# Tuning an antibody against an HD domain-containing protein

An exposed aspartate marked the binding site on the target, an HD domain-containing protein from Actinomycetes. It lay beside a hydrophobic patch formed largely by helices, and the starting antibody Fv covered both. All structures and binding effects here were computed, and only experiments could confirm them.

Target sequence: MAEIERARDLTRLVLAESIPRRWAHSQGVGRKAESVAHLLDDEASALVCAAWLHDVGYAPDLVVTGMHQLDGARYLRDVAGLDDLICRLVAHHSCAFIEGRNRGLADELASEFPPVGGLASHAITYADMTTTPDGDPVEVEQRLAEILSRYGDGHLVAESIREASPLIIDSVQVINTALAER

Starting antibody: VH: EVQLVESGGGLVQPGGSLRLSCAASGFRLVLFQINWVRQAPGKGLEWVGEIKSWFLGGTTHYAESVKGRFTISRDDSKNSLYLQMNSLKTEDTAVYYCARNQPHPIRDPNGKLVPPPWGQGTTVTVSS VL: DIVMTQTPLSLSVTPGQPASISCKSSQSLLRSDGKDYLNWVLQKPGQSPQRLIYEASNRDSGVPDRFSGSGSGTDFTLKISRVEAEDVGVYYCMQTKKHLTFGQGTKLEIK

Folding the sequences together gives this model.
Amino acid sequence: MAEIERARDLTRLVLAESIPRRWAHSQGVGRKAESVAHLLDDEASALVCAAWLHDVGYAPDLVVTGMHQLDGARYLRDVAGLDDLICRLVAHHSCAFIEGRNRGLADELASEFPPVGGLASHAITYADMTTTPDGDPVEVEQRLAEILSRYGDGHLVAESIREASPLIIDSVQVINTALAER
Amino acid sequence: EVQLVESGGGLVQPGGSLRLSCAASGFRLVLFQINWVRQAPGKGLEWVGEIKSWFLGGTTHYAESVKGRFTISRDDSKNSLYLQMNSLKTEDTAVYYCARNQPHPIRDPNGKLVPPPWGQGTTVTVSS
Amino acid sequence: DIVMTQTPLSLSVTPGQPASISCKSSQSLLRSDGKDYLNWVLQKPGQSPQRLIYEASNRDSGVPDRFSGSGSGTDFTLKISRVEAEDVGVYYCMQTKKHLTFGQGTKLEIK
Repeated sequence: MAEIERARDLTRLVLAESIPRRWAHSQGVGRKAESVAHLLDDEASALVCAAWLHDVGYAPDLVVTGMHQLDGARYLRDVAGLDDLICRLVAHHSCAFIEGRNRGLADELASEFPPVGGLASHAITYADMTTTPDGDPVEVEQRLAEILSRYGDGHLVAESIREASPLIIDSVQVINTALAER
Repeated sequence: EVQLVESGGGLVQPGGSLRLSCAASGFRLVLFQINWVRQAPGKGLEWVGEIKSWFLGGTTHYAESVKGRFTISRDDSKNSLYLQMNSLKTEDTAVYYCARNQPHPIRDPNGKLVPPPWGQGTTVTVSS
Repeated sequence: DIVMTQTPLSLSVTPGQPASISCKSSQSLLRSDGKDYLNWVLQKPGQSPQRLIYEASNRDSGVPDRFSGSGSGTDFTLKISRVEAEDVGVYYCMQTKKHLTFGQGTKLEIK
């Protein structure tokens, strides 16, 4: 509770003025993660924190490599001092390893932030990829189409998302299945 | 362009006070940990104190040699850091630097390694 | 908190000969990814300090390959394979795990 409130306040500080649309998106992703946090036990709080914080690496003062998952995770680990699981969830959200490989950053990403397995990893991808840029719920297929429409063919982000799409859809399906079994 | 610029140094008598400033540009100080570091003439680099990021409560910590006499503060509206030095001693004579802690290597969008931000220093002389 | 102890405090080296500087920390500087929160910094006469080595062993941009760093955890070494006149100055090990604390410095001079 207090940990989540602090994560939300940090997200607001970093993004609300600098990139208002990412702040709106982060609020939607944080709410979506909260709606599925009951699927997790000890990792529920870390999931919600990471969901709020997942895009902080877009903030101009945090940009280093241009890969927001890595830049954000490094800031959260080194400067904000957040728990390891939160930083790893941010580092790897929405199949970041594919973008990392395409940027030549895969070794740094994996060595600094060991991948998170299991339901928490699927849940943060679910929350991010079922939330519009403005913070509203959306189906994953529409979200993917929207991301691809923002970038031209051949753009690094578009290629990374296109390659990651089956894995992203799988993560969403894993979470949808878990919600249905409850 | 990330920069840190110190100012406010000068000559002061023992027992006096002086306030140093560190102005940042290219980034928001509130988001980072900033250190004050000094170097007495002919001596090594000495950590003086730090202020943590807002997220860590903006707490301050000091070297034993200055604890109780020096105070670090931050003014977010001016994106500036201050070192208030009271009860100055001749041993406080030094060049004072502000520096952003950079625990991990930073590369700019072009992939080029960025050096840790250090200021150019401001000189404090404590002498009767 | 973290005390950095450097040896030797002074070196006088014939040009072309190697130099070696040891640094010990009172606490482990090891990161979760296996790298270390350890930098080597050079301050040349009349200049501000400049980073040479980060993560214990990685050379900063523009640093000649005659400089190498090694070690992990609490024990670290900086080596200069062939000392040149431009290498004169004071070398510091510096930790970045908690605040910025420094070794005492090693003054390198040419014989």

Antibody residues are labelled heavy or light and numbered sequentially along each chain.

## The heavy-chain loops around Asp61 and Leu13

Heavy R28Y, W54V and F55L together were predicted to make the antibody a far looser binder than the starting design. Heavy Arg28, in CDR-H1, had formed a salt bridge with target Asp61 and hydrogen bonds to the backbone of target Leu13 and Val14. In CDR-H2, heavy Trp54 had covered target Asp9, Leu10 and Leu13, while heavy Phe55 lay against target Arg6, Leu10, Ala80 and Leu82. The mutant gave up both charge and aromatic surface and could not be placed reliably, so no single mutation could be blamed.

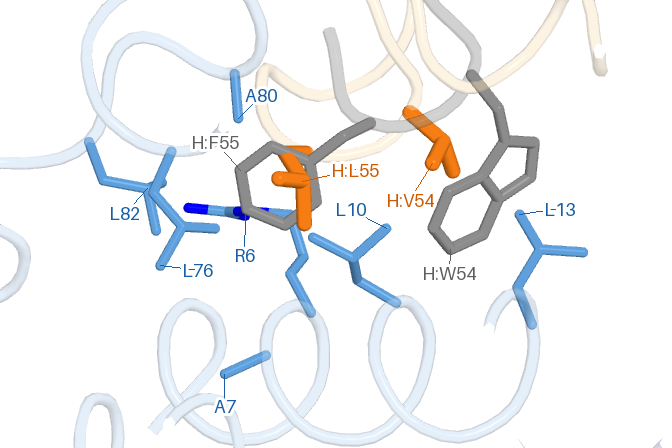
Heavy F55L and W54V near target Arg6, Leu10, Leu13 and Leu82, with old side chains gray, new ones orange and target residues blue. The close-ups each come from a single predicted structure, whose polar contacts are dashed; the text goes by what most predictions agree on, which may be fewer bonds.

When heavy W54F and H104Y were made, predicted binding went down sharply. Heavy His104, in CDR-H3, had hydrogen-bonded to target Arg77 and rested against target Asp78. Tyrosine may have been too long for that spot, but the ring at heavy position 54 shrank at the same time, and no dependable model of the complex emerged.

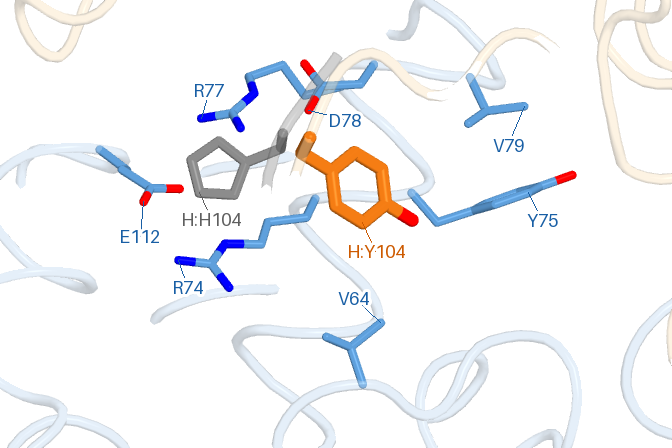
Heavy H104Y near target Arg74, Arg77 and Asp78.

The mutant with heavy R107F and D108W was predicted to underperform the running best. Both original CDR-H3 residues had only grazed the target loop around Val64. Heavy Phe107 now met target Val63, but heavy Trp108 found no lasting partner. Heavy Leu113 replaced heavy Ile106 against target Val64, and light Asp33 gained a salt bridge to target Arg77. The new contacts may not have repaid the cost of trading charged residues for bulky rings.

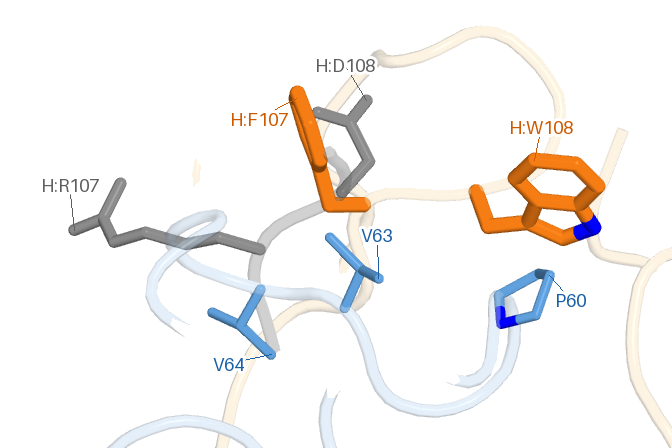
Heavy R107F and D108W near target Pro60, Val63 and Val64, with the old binder laid onto the new pose.

The predicted effect of heavy R28K with Q33Y was much weaker binding. Lysine kept the charge suited to target Asp61 but lacked arginine's branched head, which can donate hydrogen bonds in several directions. Heavy Gln33 had only brushed target Val79, and a ring may have crowded it. Without a trustworthy bound structure, either explanation remained possible.

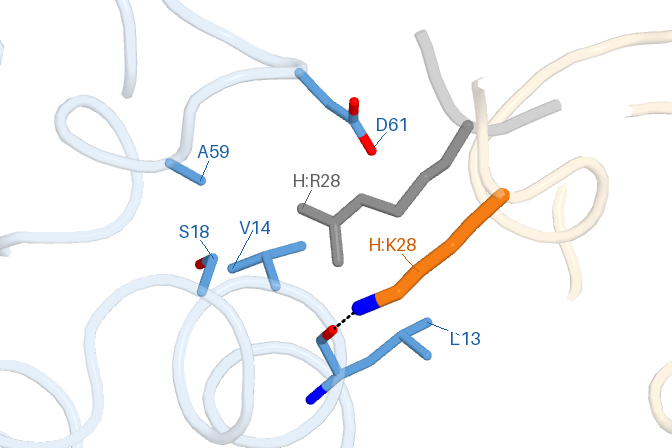
Heavy R28K near target Leu13, Val14 and Asp61.

Binding was computed for heavy R28N with light S32Y, a pair that hurt it badly. Light Ser32, in CDR-L1, had no stable contact to lose, whereas a short, neutral asparagine could not reproduce the salt bridge of heavy Arg28. This suggested that the arginine mattered, although it was never mutated alone and this mutant's placement was uncertain.

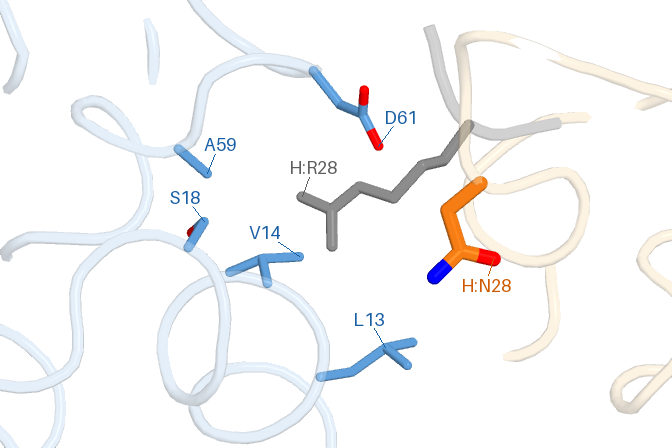
Heavy R28N near target Leu13, Val14 and Asp61.

Heavy L31Y with L56V was expected to make a far looser binder than the running best. Heavy Leu31 had nestled against target Leu13 and Tyr75, with its backbone hydrogen-bonded to the latter, and heavy Leu56 had touched target Ala80. Tyrosine may have overfilled a space suited to leucine, but modelling gave no reliable complex in which to check.

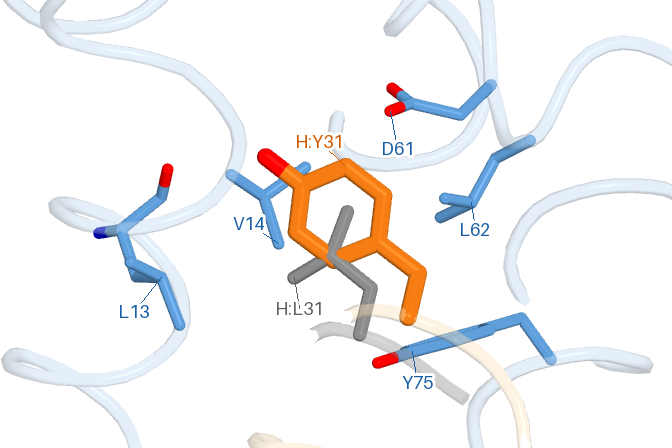
Heavy L31Y near target Leu13, Asp61 and Tyr75, with the mutant laid onto the earlier design's pose.

## CDR-H2 and the surface around Arg6

When heavy S53W was made alone, predicted binding fell steeply. The small serine had sat just within reach of target Val79, and the mutant had no convincing bound arrangement. There was probably too little room for an indole ring.

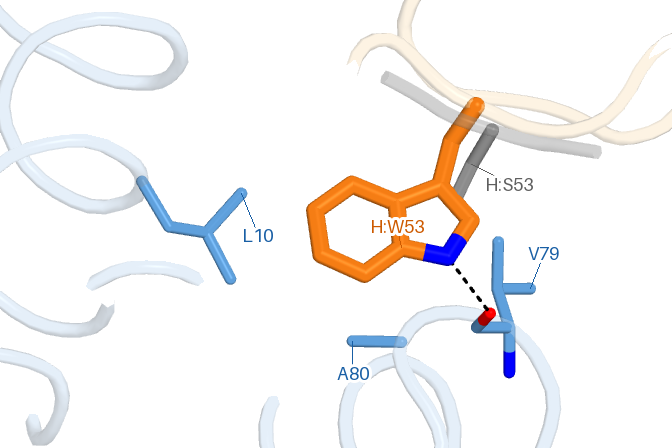
Heavy S53W near target Leu10, Val79 and Ala80.

The mutant with heavy G57E was predicted to outbind the running best, until then the starting design. Glycine had made no lasting contact, whereas glutamate formed a salt bridge with Arg6 on a target helix. Heavy Ser53 also gained a hydrogen bond to the backbone of target Val79, while heavy Arg28 packed less closely against target Asp61. Charge pairing plausibly explained the gain, and G57E was carried forward.

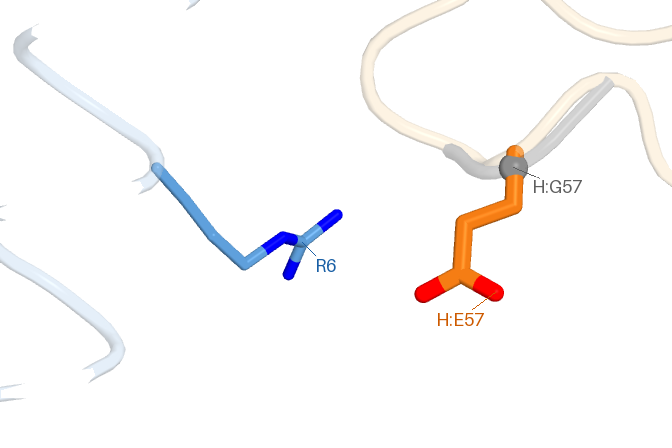
Heavy G57E near target Arg6.

The predicted effect of heavy W54L with I106V was stronger binding. Heavy Leu54 kept tryptophan's contact with target Leu13 but let go of target Asp9 and Leu10. Heavy Val106 met target Val64, as isoleucine had. Heavy Arg28 and Leu31 settled against target Asp61, and the hydrogen bond from heavy Ser53 disappeared. Smaller side chains may have let the loops seat better, though neither mutation was tested alone. Both joined the running best.

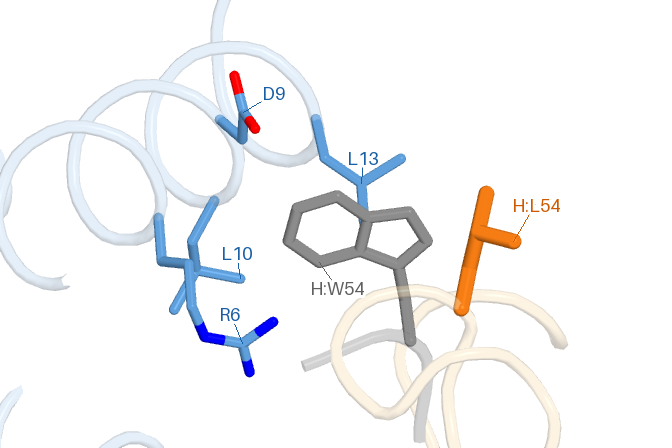
Heavy W54L near target Asp9, Leu10 and Leu13.

## The light-chain edge and the hydrophobic patch

Binding was computed for heavy V30I and L54W with light D33N, which together hurt it greatly. The restored tryptophan again covered target Asp9, Leu10 and Leu13, but heavy Ile30 lost valine's faint touch on target Leu13. Light Asn33 lost aspartate's contact with target Glu112, and light Arg31 stopped packing against target Arg77. Broader coverage of the helix thus did not ensure a better design.

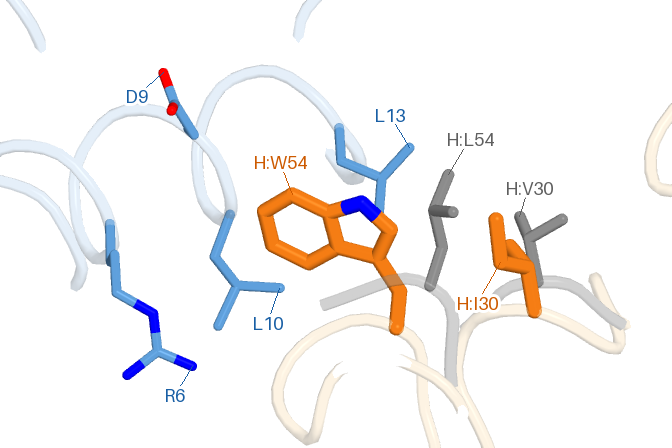
Heavy L54W and V30I near target Asp9, Leu10 and Leu13.

Light D33N alone was predicted to make the antibody a looser binder than the running best. The aspartate had lain against target Glu112, while asparagine only skimmed target Arg77 and Ser111. Removing an acid beside another acid looked favorable, as did a new salt bridge from heavy Arg107 to target Glu108, so the contacts did not readily explain the loss.

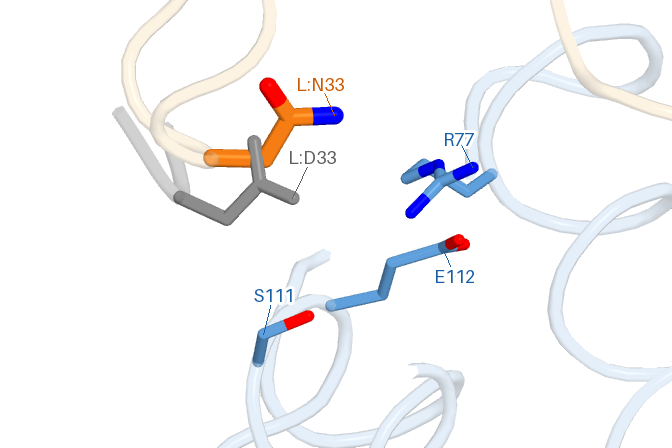
Light D33N near target Arg77, Ser111 and Glu112.

When heavy F55W and light E55N were made, predicted binding dropped a long way. Heavy Trp55 kept phenylalanine's packing partners, reached target Ala7 and hydrogen-bonded to the backbone of target Ala80. In CDR-L2, light Asn55 removed a negative charge near target Glu112. Elsewhere, light Lys35 paired with that glutamate but approached the like-charged target Arg74, and heavy Leu31 shifted from target Asp61 to Tyr75. The larger ring may have disturbed the overall fit, but the cause was unresolved.

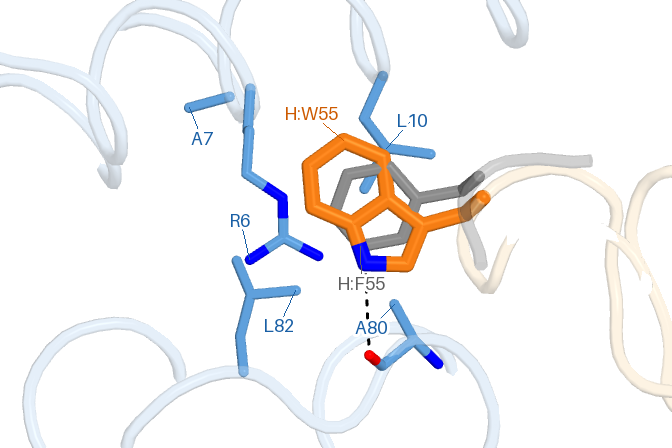
Heavy F55W near target Arg6, Ala7, Leu10, Ala80 and Leu82.

The mutant with heavy L56V alone was expected to underperform the running best. Leucine had lightly touched target Arg6, Val79 and Ala80, and the shorter valine reached only the alanine. Heavy Leu31 left target Val14 and Asp61 for Tyr75, while heavy His104 moved from target Arg74 to Arg77 and Asp78. Even a loosely engaged residue seemed to influence how other loops sat.

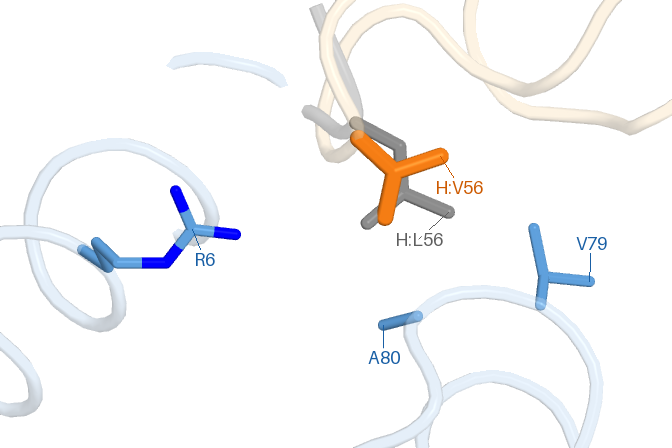
Heavy L56V near target Arg6, Val79 and Ala80.

The computed effect of heavy L56I was much weaker binding. Isoleucine pressed more firmly on target Ala80, yet heavy Leu31 and Phe32 both lost target Asp61, and heavy His104 again left target Arg74. Because isoleucine matches leucine in size, lost bulk could not explain both mutants. Branching next to the backbone, shared by valine and isoleucine, was a more plausible cause.

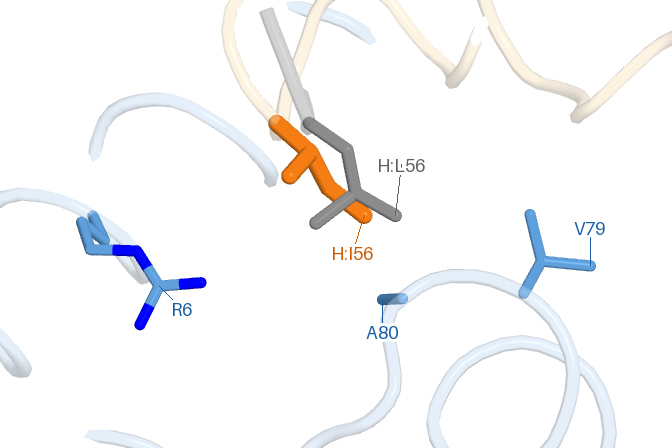
Heavy L56I near target Arg6, Val79 and Ala80.

## CDR-H3 and the rim of the site

Binding was computed for heavy V30I and V114T with light D33N, a combination that helped it. Heavy Ile30 rested against target Leu13, which valine had scarcely reached. Heavy position 114 made no stable contact before or after, and light Asn33 traded target Glu112 for glancing contacts with target Arg77 and Ser111. Heavy Phe32 gained target Val79, and heavy Arg107 engaged target Val63 and the backbone of Val64.

Since light D33N alone had been unfavorable, context evidently mattered, perhaps through heavy Thr114 reshaping CDR-H3. The earlier mutant with V30I and D33N had also carried heavy Trp54, which cast suspicion on that ring. All three mutations entered the running best.

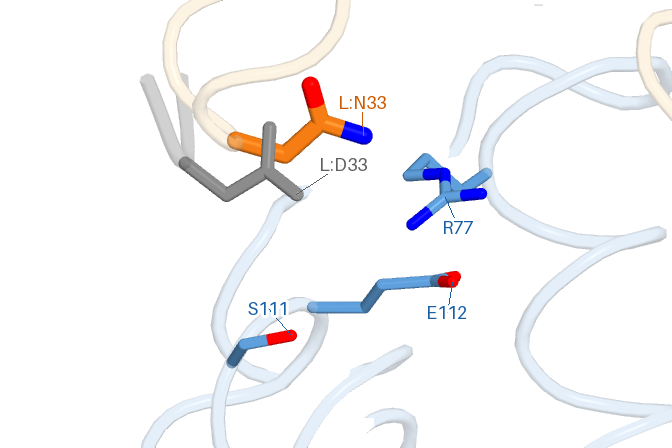
Light D33N near target Arg77, Ser111 and Glu112.

Heavy E57L with H104Y was expected to make a far looser binder than the running best. Heavy Glu57 no longer held a steady contact by then, although its charge may still have complemented target Arg6. Heavy His104 had leaned on target Arg74. Like the earlier mutant containing H104Y, this one could not be positioned with confidence, hinting that tyrosine fitted poorly there.

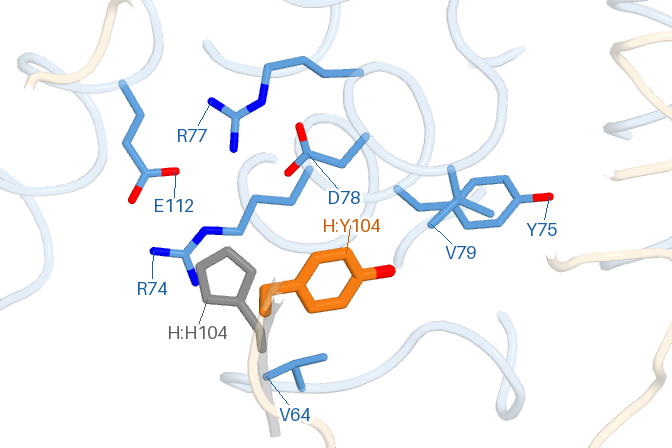
Heavy H104Y near target Arg74, Arg77 and Asp78.

## The whole interface

The best design overall carried heavy V30I, W54L, G57E, I106V and V114T with light D33N. It was predicted to bind far better than the start, and its interface was modelled with confidence.

Final antibody: VH: EVQLVESGGGLVQPGGSLRLSCAASGFRLILFQINWVRQAPGKGLEWVGEIKSLFLEGTTHYAESVKGRFTISRDDSKNSLYLQMNSLKTEDTAVYYCARNQPHPVRDPNGKLTPPPWGQGTTVTVSS VL: DIVMTQTPLSLSVTPGQPASISCKSSQSLLRSNGKDYLNWVLQKPGQSPQRLIYEASNRDSGVPDRFSGSGSGTDFTLKISRVEAEDVGVYYCMQTKKHLTFGQGTKLEIK

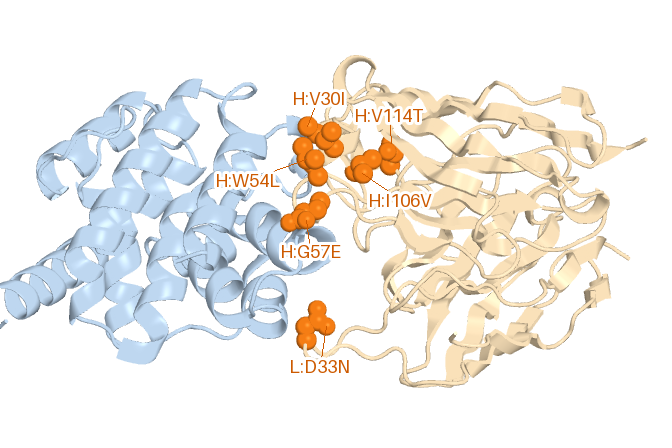
The final complex, with the target pale blue, the antibody pale orange and side chains that differ from the start as orange spheres.

The predictions favored an interface carried mainly by the heavy chain. In CDR-H1, heavy Arg28 linked target Asp61 to the backbone of target Leu13 and Val14, while heavy Ile30, Leu31 and Phe32 supplied hydrophobic cover for target Leu13, Tyr75 and Val79. In CDR-H2, the preferred heavy residues were a small Ser53, an aliphatic Leu54, Phe55 against target Leu10 and Leu82, Leu56, and an acidic Glu57 near target Arg6. Around the rim, heavy Pro103 and His104 met target Asp78 and Arg74, heavy Arg107 and Leu113 held the target's Val63–Val64 loop, and light Lys35 met target Glu112.

The clearest things to avoid were tryptophan at heavy position 53, β-branched residues at heavy position 56, and light D33N on its own. Replacing heavy Arg28 or placing larger aromatics at heavy positions 31, 55 and 104 was also disfavored, though only tested in combination. Overall, the predictions favored complementary charges and moderately sized hydrophobic side chains over added bulk.